The target is a GIY-YIG nuclease family protein from Mycolicibacterium: MKWEQFTTLEAAAKFAPTSPGVYAIGTVSRLHGLPISTSWAYIGMAKNLRQRIAQHLPNSEFNKMLRAWIHANHAVVEIWTKKLTSADEADALETLMIGELNPIFNTMKRTNLGKKDDNEQS

The starting binder is a nanobody (VHH), numbered sequentially along its chain: QVQLVESGGGSVQAGGSLRLSCAASGVTDSIDLMGWFRQAPGKQREFVAAIIISIGSTYYADSVKGRFTITRDNAKNTMYLQMDSLKPEDTAVYYCNALEFIGVLQFQTYWGQGTQVTVSS

The predicted pose of the binder on its target:
């Protein structure tokens, strides 16, 4: 399954698949169309991607820090979705992506590296 | 080049057990998610189980939780699926799978050729 990109949260909330899958919310810096750096705010999974992404719309978002970030970056935010076969597959991939990309606002499944929360070990 | 070879499939009576193996060669440190999928005749391929190699976390489809166990032998680059309390509904071709993270939300997917599991009632 390919990743699909949306340039607004509203478009993703309307056109993302209604299937299980994962999504990433962030910004991508580009040079001549090539991604050269990324800033990932949130990575999630769902049984229904479209329904879950709609919960991030400004008037529906319950996580105040993520909502504020999306609002502040609305002109440059990108939403990426990947359709998967089941919620359990999505759970596994979400965990992998959170570990690899270390998004700003994922508090669940985040490895404790001891930076902000508490002391940790190497 | 990554290659995945499944073995251990076969026929068993309902309630029985089988252990599948997936031998991996050409594996790099960039491969951190491995797992099993299955496809029954006339159905879409479905997720069965996965393991994140670096942290050992395991994931199971609801239909197999408590009956199937995924494990990995780090020394042999071999992943196993222990299948207990088998049901006729578990009859399928089982595929080993690996994902390699290659950056910026990109994954390379690798599949084995599959091994048949048949559970008779």
């Amino acid at each position: 399954m390919k990743w699909e990109q949306f340039t607004t949260l509203e478009a993703a909330a309307k056109f993302a698949p209604t299937s299980p899958g994962v999504y990433a919310i962030g910004t991508v810096s580009r040079l001549h169309g090539l991604p050269i750096s990324t800033s990932w705010a949130y990575i999630g999974m769902a049984k229904n991607l479209r329904q879950r992404i709609a919960q991030h719309l400004p008037n529906s978002e319950f996580n105040k820090m993520l909502r504020a970030w999306i609002h502040a970056n609305h002109a440059v935010v990108e939403i990426w979705t990947k359709k998967l076969t089941s919620a359990d597959e999505a759970d596994a991939l979400e965990t992998l992506m959170i570990g690899e990309l270390n998004p700003i606002f994922n508090t669940m499944k985040r490895t404790n590296l001891g930076k902000k929360d508490d002391n940790e070990q190497s | 080049q990554v290659q995945l070879v499944e073995s251990g499939g076969g026929s068993v009576q309902a309630g029985g057990s089988l252990r599948l193996s997936c031998a991996a060669s050409g594996v790099t440190d960039s491969i951190d998610l491995m797992g099993w999928f299955r496809q029954a005749p006339g159905k879409q391929r479905e997720f069965v189980a996965a393991i994140i190699i670096s942290i050992g976390s395991t994931y199971y489809a609801d239909s197999v939780k408590g009956r199937f166990t995924i494990t990995r032998d780090n020394a042999k680059n071999t992943m196993y699926l222990q299948m207990d309390s088998l049901k006729p509904e578990d009859t399928a071709v089982y595929y080993c799978n690996a994902l390699e993270f290659i950056g910026v939300l990109q994954f390379q997917t690798y599949w084995g050729q599959g091994t048949q599991v048949t559970v008779s009632s």

Nothing here is measured: all structures and outcomes are computed predictions.

## Variant 1: D32->G

Binder D32, in CDR1, rests against target L96, close to the like charge of target E100. Is D32->G predicted to make the binder stick better?

Yes, predicted binding improves, and this becomes the working design. G32 only grazes target L96, and binder I52 loses its contact with target T95. Relief from repulsion or crowding probably outweighs the lost packing.

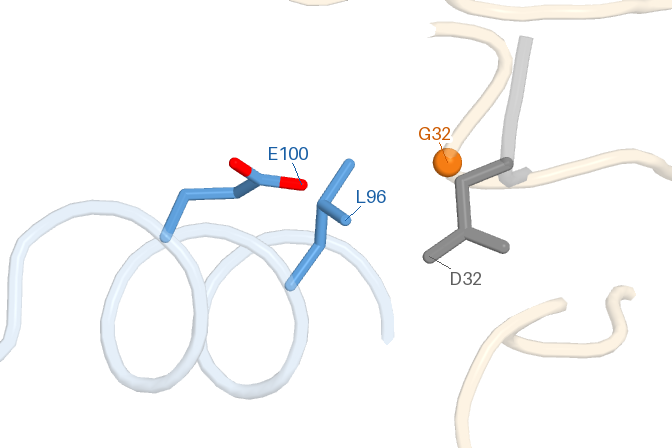
D32->G beside target L96 and E100, with the old side chain gray, the new residue orange and target residues blue. These views use one predicted model apiece and draw its polar contacts as dashes; the description keeps to bonds found in a majority of the models.

## Variant 2: F101->K

Binder F101, in CDR3, lies against target E100 and L101. Is it true that F101->K would leave predicted binding unaffected?

No, it would drop steeply, so F101 stays. The binder can no longer be placed with confidence. Lysine could in principle pair with target E100, but a flexible, charged chain seems a poor replacement for the ring's broad nonpolar face.

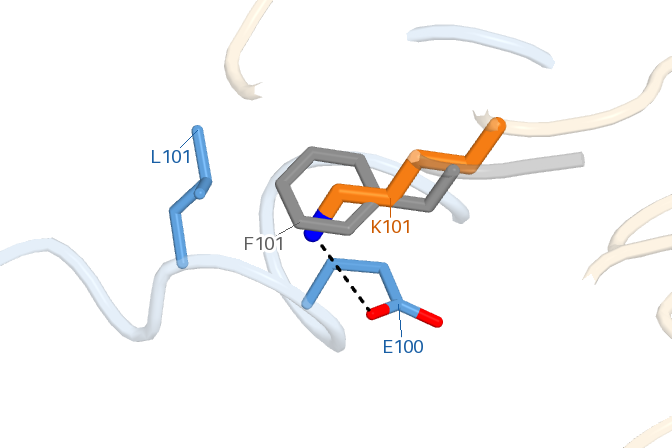
F101->K with target E100 and L101.

## Variant 3: Y59->K/F101->Y

In CDR2, binder Y59 touches target D91 and A92 and hydrogen-bonds to T95, while binder F101 meets target E100 and L101. Could Y59->K/F101->Y boost modelled binding?

No, it is predicted to reduce binding, and the pair is set aside. K59 keeps the tyrosine's partners and adds a salt bridge to target D91, while binder F47 and I52 gain packing. However, binder K65 loses its salt bridge to target D88, and Y101 loses target E100. The losses may outweigh the gains, though neither substitution can be blamed alone.

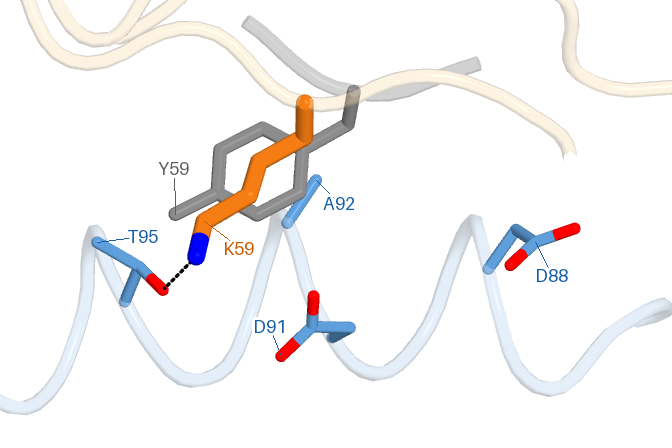
Y59->K with target D88, D91, A92 and T95.

## Variant 4: A50->G/Y59->F

Binder A50, in CDR2, brushes target A92, and binder Y59 contacts target D91, A92 and T95. Is A50->G/Y59->F harmful or helpful?

Very harmful, the prediction suggests, so neither is kept. No reliable complex emerges. Glycine may loosen the backbone, and phenylalanine lacks the hydroxyl for bonding to target T95, but these effects cannot be separated.

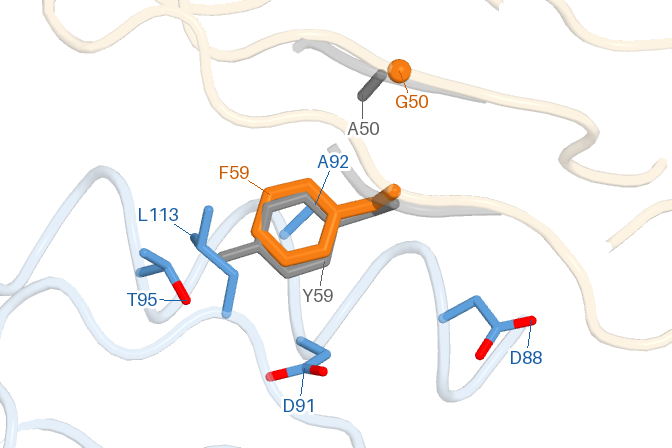
A50->G/Y59->F near target D88, D91, A92 and T95.

## Variant 5: A50->K

The methyl group of binder A50 just reaches target A92. Does A50->K give a tighter predicted complex?

No, predicted binding becomes far worse, and A50 stays. The binder's placement is uncertain. A long, charged side chain probably cannot fit where alanine already meets the target helix, despite the acidic residues nearby.

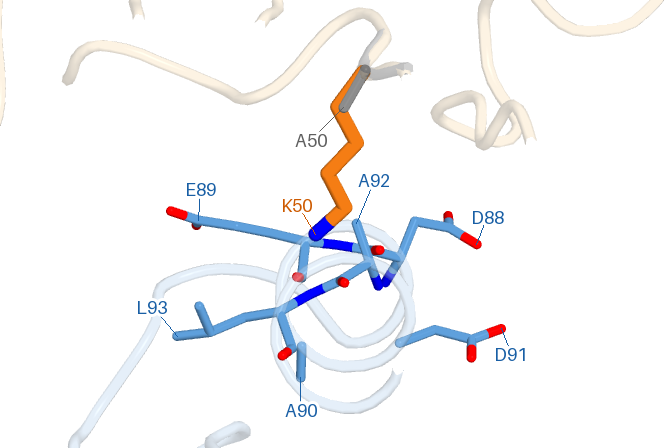
A50->K laid onto the earlier design's pose, beside target D88 through L93.

## Variant 6: I55->L/L99->F

Binder I55, in CDR2, skims target T95, and binder L99, in CDR3, skims target L93 and L96. Would I55->L/L99->F leave computed binding unchanged?

No, it would fall sharply, and the pair is dropped. Neither new residue holds a contact with the target. Binder I52 regains target T95, but the K65 salt bridge to target D88 goes, as does F101's contact with target E100. One or both new shapes may shift how the binder sits.

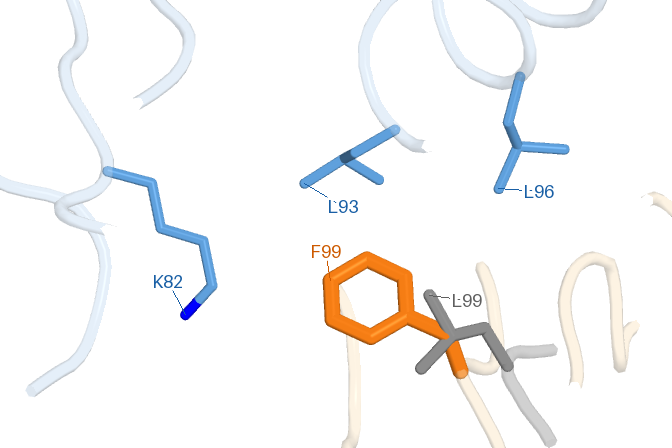
L99->F with target K82, L93 and L96.

## Variant 7: G32->Y/S54->T

Binder G32 lightly touches target L96, while binder S54, in CDR2, has no lasting target contact. Could G32->Y/S54->T strengthen predicted binding?

No, binding is expected to weaken greatly, and the working design stands. There is no trustworthy arrangement to inspect. Tyrosine may be too bulky for position 32, although threonine could also contribute.

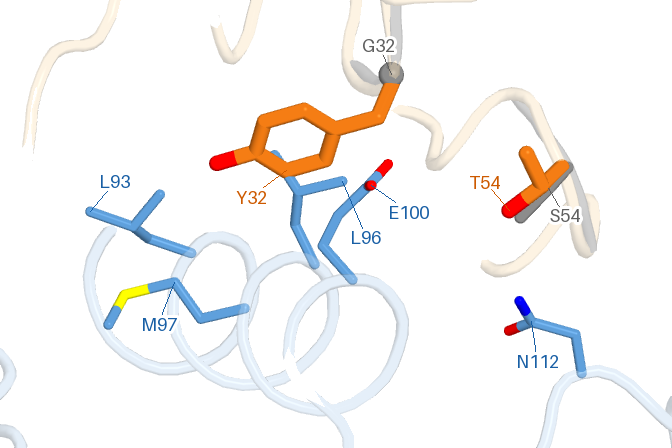
G32->Y/S54->T laid onto the earlier design's pose, near target L96, E100 and N112.

## Variant 8: L105->F

Binder L105, in CDR3, nestles among target W3, A24, W40 and W80, with a backbone hydrogen bond to W3. Does L105->F help or harm?

It harms predicted binding, so L105 stays. F105 keeps the hydrogen bond and target W40 and W80, but stops packing against W3 and A24, while binder F107 picks up W3. Branched leucine seems to fit this hydrophobic pocket better than a flat ring.

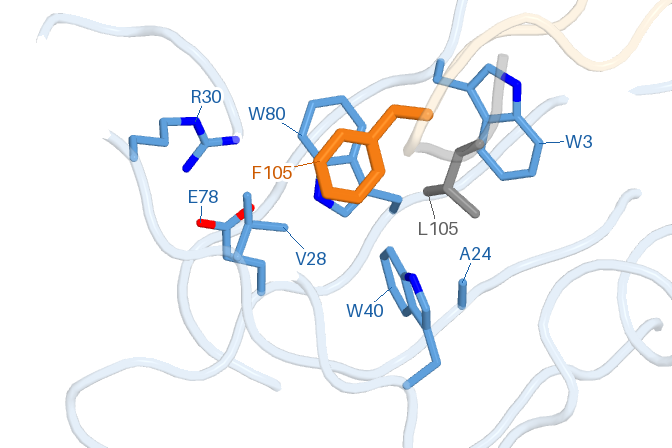
L105->F among target W3, A24, W40 and W80.

## Variant 9: Q106->V

Binder Q106, in CDR3, makes no consistent contact with the target. Is Q106->V expected to improve the binder's grip?

No, predicted binding worsens, and Q106 remains. Valine makes no consistent contact either, so the contacts do not explain the loss.

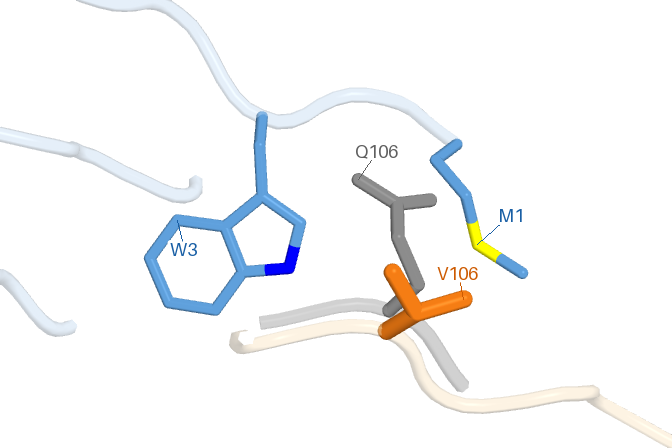
Q106->V with target M1 and W3.

## Variant 10: G32->L

Binder G32 sits at the edge of target L96. Is it true that G32->L would make no difference to modelled binding?

No, it would drop a long way, so glycine is retained. The complex is no longer confidently predicted. Since leucine is uncharged, repulsion cannot be the whole story here: position 32 probably has little room, or benefits from glycine's backbone freedom.

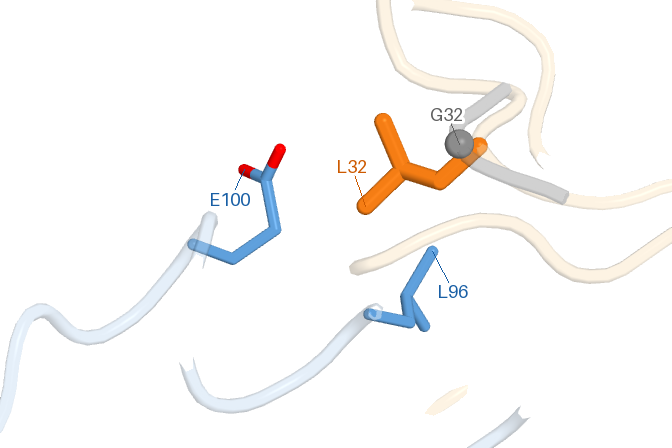
G32->L with target L96 and E100.

## Variant 11: G103->F

Binder G103, in CDR3, has no stable partner on the target. Could G103->F boost predicted affinity?

Yes, binding is predicted to rise, and F103 joins the working design. Its ring lies against target P35 and I36, although binder F107 loses target L93. Covering this nonpolar patch on a target strand probably accounts for the gain.

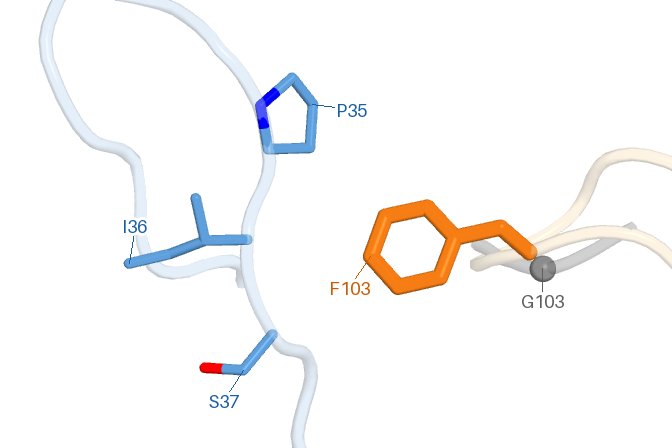
G103->F with target P35, I36 and S37.

## Variant 12: S57->H

Binder S57, in CDR2, does not steadily engage the target. Is S57->H harmful or helpful?

Harmful, according to the prediction, so S57 stays. Histidine also finds no regular partner, and the contacts offer no reason for the decline.

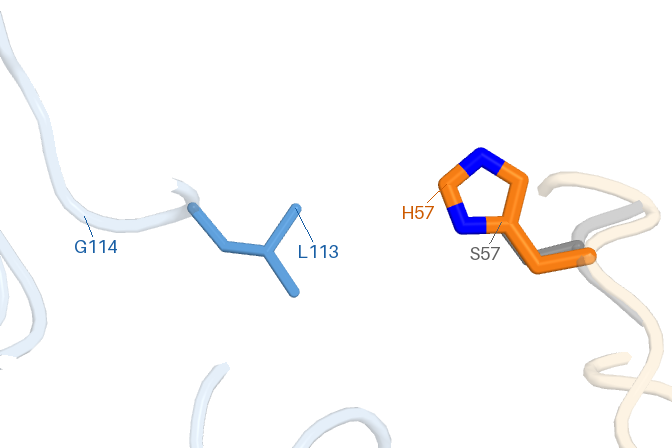
S57->H with target L113 and G114.

## Variant 13: G32->L/L33->F

In CDR1, binder G32 grazes target L96, and binder L33 presses against target A92 and L96. Does G32->L/L33->F make the modelled binder hold on better?

No, predicted binding is much worse, and both are discarded. The binder has no dependable placement. G32->L was already very damaging alone and may suffice to explain this, leaving the effect of F33 unknown.

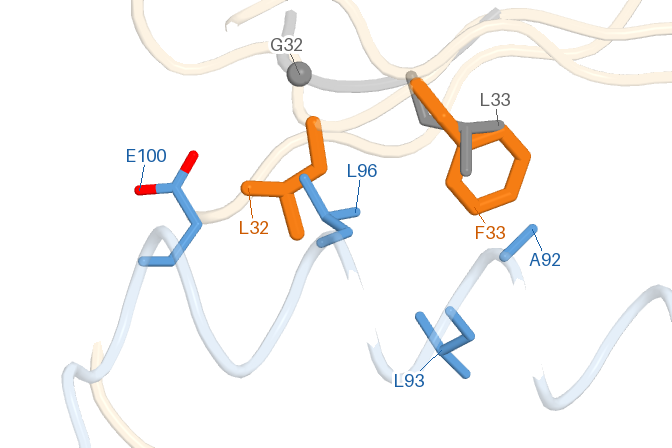
G32->L/L33->F laid onto the earlier design's pose, beside target A92, L93, L96 and E100.

## Variant 14: L33->V/L105->P

Binder L33 covers target A92 and L96, while binder L105 fills the tryptophan-lined pocket and hydrogen-bonds to target W3. Would L33->V/L105->P leave predicted binding intact?

No, it would fall heavily, so both leucines stay. No convincing complex is found. Proline lacks a backbone NH and restricts the loop, which could disrupt both the hydrogen bond and the pocket fit. The shorter valine may add to the damage.

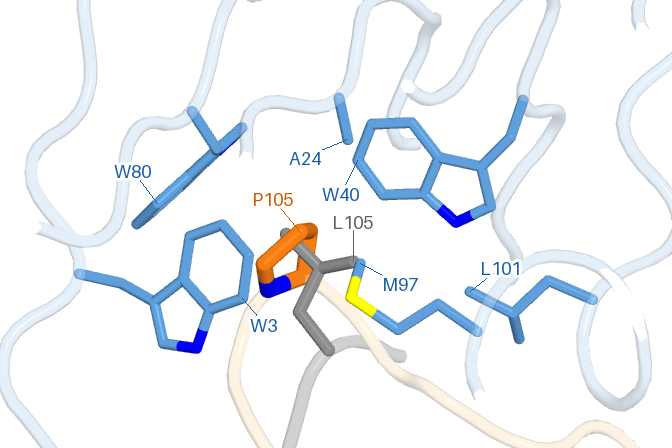
L105->P among target W3, A24, W40 and W80.

## Variant 15: F103->S

Binder F103 leans on target P35 and I36. Could F103->S raise computed affinity?

No, a large reduction is predicted, and F103 is kept. Serine holds no contact with the target. A small polar group presumably cannot cover the patch, which supports the idea that the ring's packing matters.

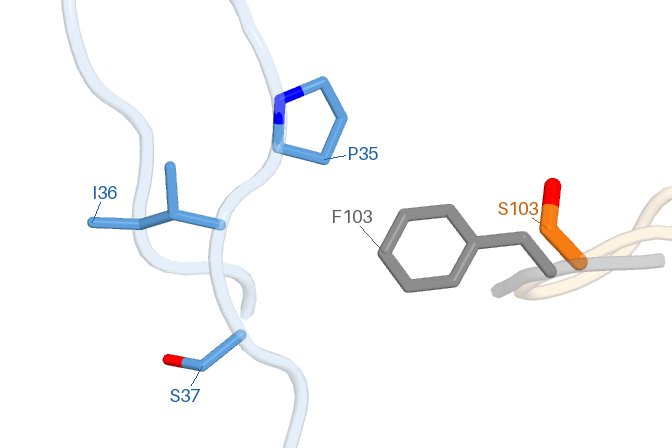
F103->S with target P35, I36 and S37.

## Variant 16: Y59->F/F103->L

Binder Y59 now lies across target D91, A92 and T95, hydrogen-bonding to the last, and binder F103 covers target P35 and I36. Is Y59->F/F103->L a help or a hindrance?

A hindrance to predicted binding, so it is not adopted. F59 keeps the packing without the hydrogen bond, and L103 fails to settle on the target. Binder L99 loses target L96, while binder F107 regains target L93. Uncovering the strand patch is a plausible cause, but F59 may share responsibility.

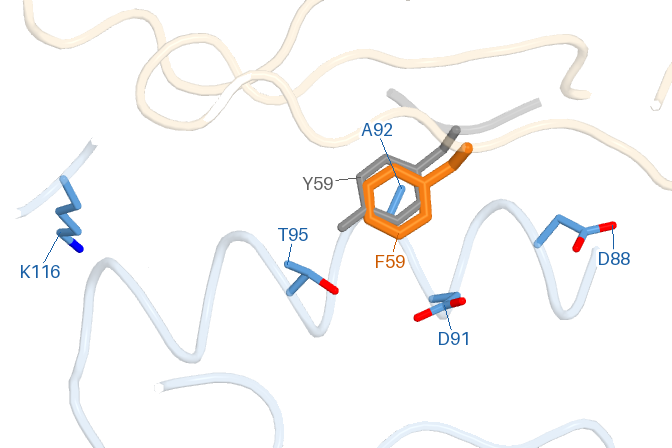
Y59->F with target D88, D91, A92 and T95.

## Variant 17: L33->Y/Y59->I

Binder L33 meets target A92 and L96, and binder Y59 meets D91, A92 and T95 on the same target helix. Does L33->Y/Y59->I improve predicted binding?

No, it stays roughly where it was, and the working design is unchanged. Y33 keeps the leucine's partners, while I59 keeps target D91 and A92 but loses T95. Binder F47 gains target A92, and binder K65 loses its salt bridge. The hydrogen bond to T95 seems dispensable in this combination, perhaps because other packing compensates.

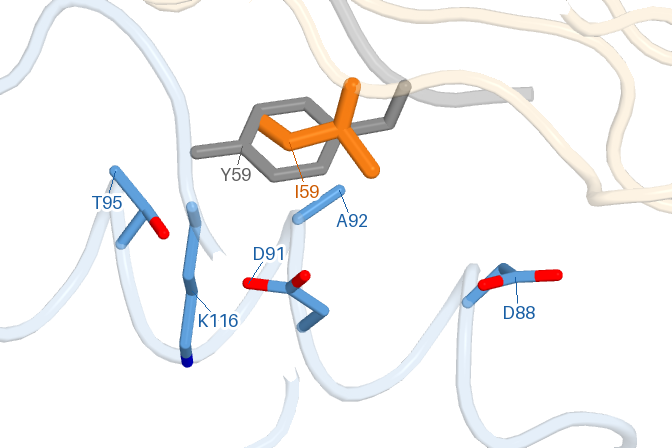
Y59->I with target D88, D91, A92 and T95.

## Variant 18: T58->L/E100->S

Neither binder T58, in CDR2, nor the binder's own E100, in CDR3, has a persistent target contact. Is it true that T58->L/E100->S would leave predicted binding unaffected?

No, it would rise, and both enter the working design. L58 forms a backbone-to-backbone hydrogen bond with target N112, while S100 remains without a steady partner. Leucine may help position the backbone, and removing a negative charge may suit the acidic target helix. Neither substitution can be credited alone.

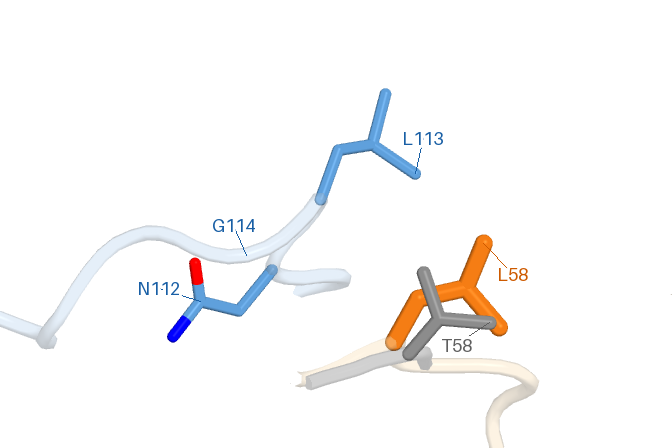
T58->L with target N112, L113 and G114.

## The resulting design

The best design overall carries D32->G/T58->L/E100->S/G103->F and is predicted to bind far better than the start, with a confidently modelled interface.

Its sequence is: QVQLVESGGGSVQAGGSLRLSCAASGVTDSIGLMGWFRQAPGKQREFVAAIIISIGSLYYADSVKGRFTITRDNAKNTMYLQMDSLKPEDTAVYYCNALSFIFVLQFQTYWGQGTQVTVSS

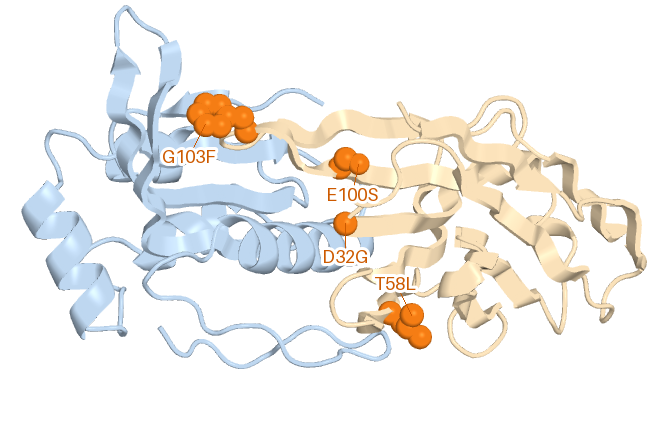
The whole final complex, with the target pale blue, the binder pale orange and the side chains that differ from the start as orange spheres.

## What this target wants from a binder

The predictions favor hydrophobic coverage of two target surfaces. Along the helix from D88 to L101, binder L33, I52, Y59, L99, F101 and F107 supply packing, joined by framework F37 and F47 and a salt bridge from K65 to target D88. Phenylalanine is favored at 101, whereas tyrosine at 33 and isoleucine at 59 are tolerated together.

On the target's strands, shape appears to matter as well. The predictions favor leucine at binder position 105, with its backbone bond to target W3 and its side chain among W3, A24, W40 and W80. At 103 they favor a phenylalanine ring over target P35 and I36. They also favor binder L58 and S100 as a pair, with a backbone bond to target N112.

Binder positions 32 and 50 fare best as glycine and alanine. The predictions argue against bulk or negative charge at 32, lysine at 50 or 101, and small residues at 103. They also disfavor H57, V106 and the L55/F99 pair, so positions with little or no target contact should not be assumed free to change.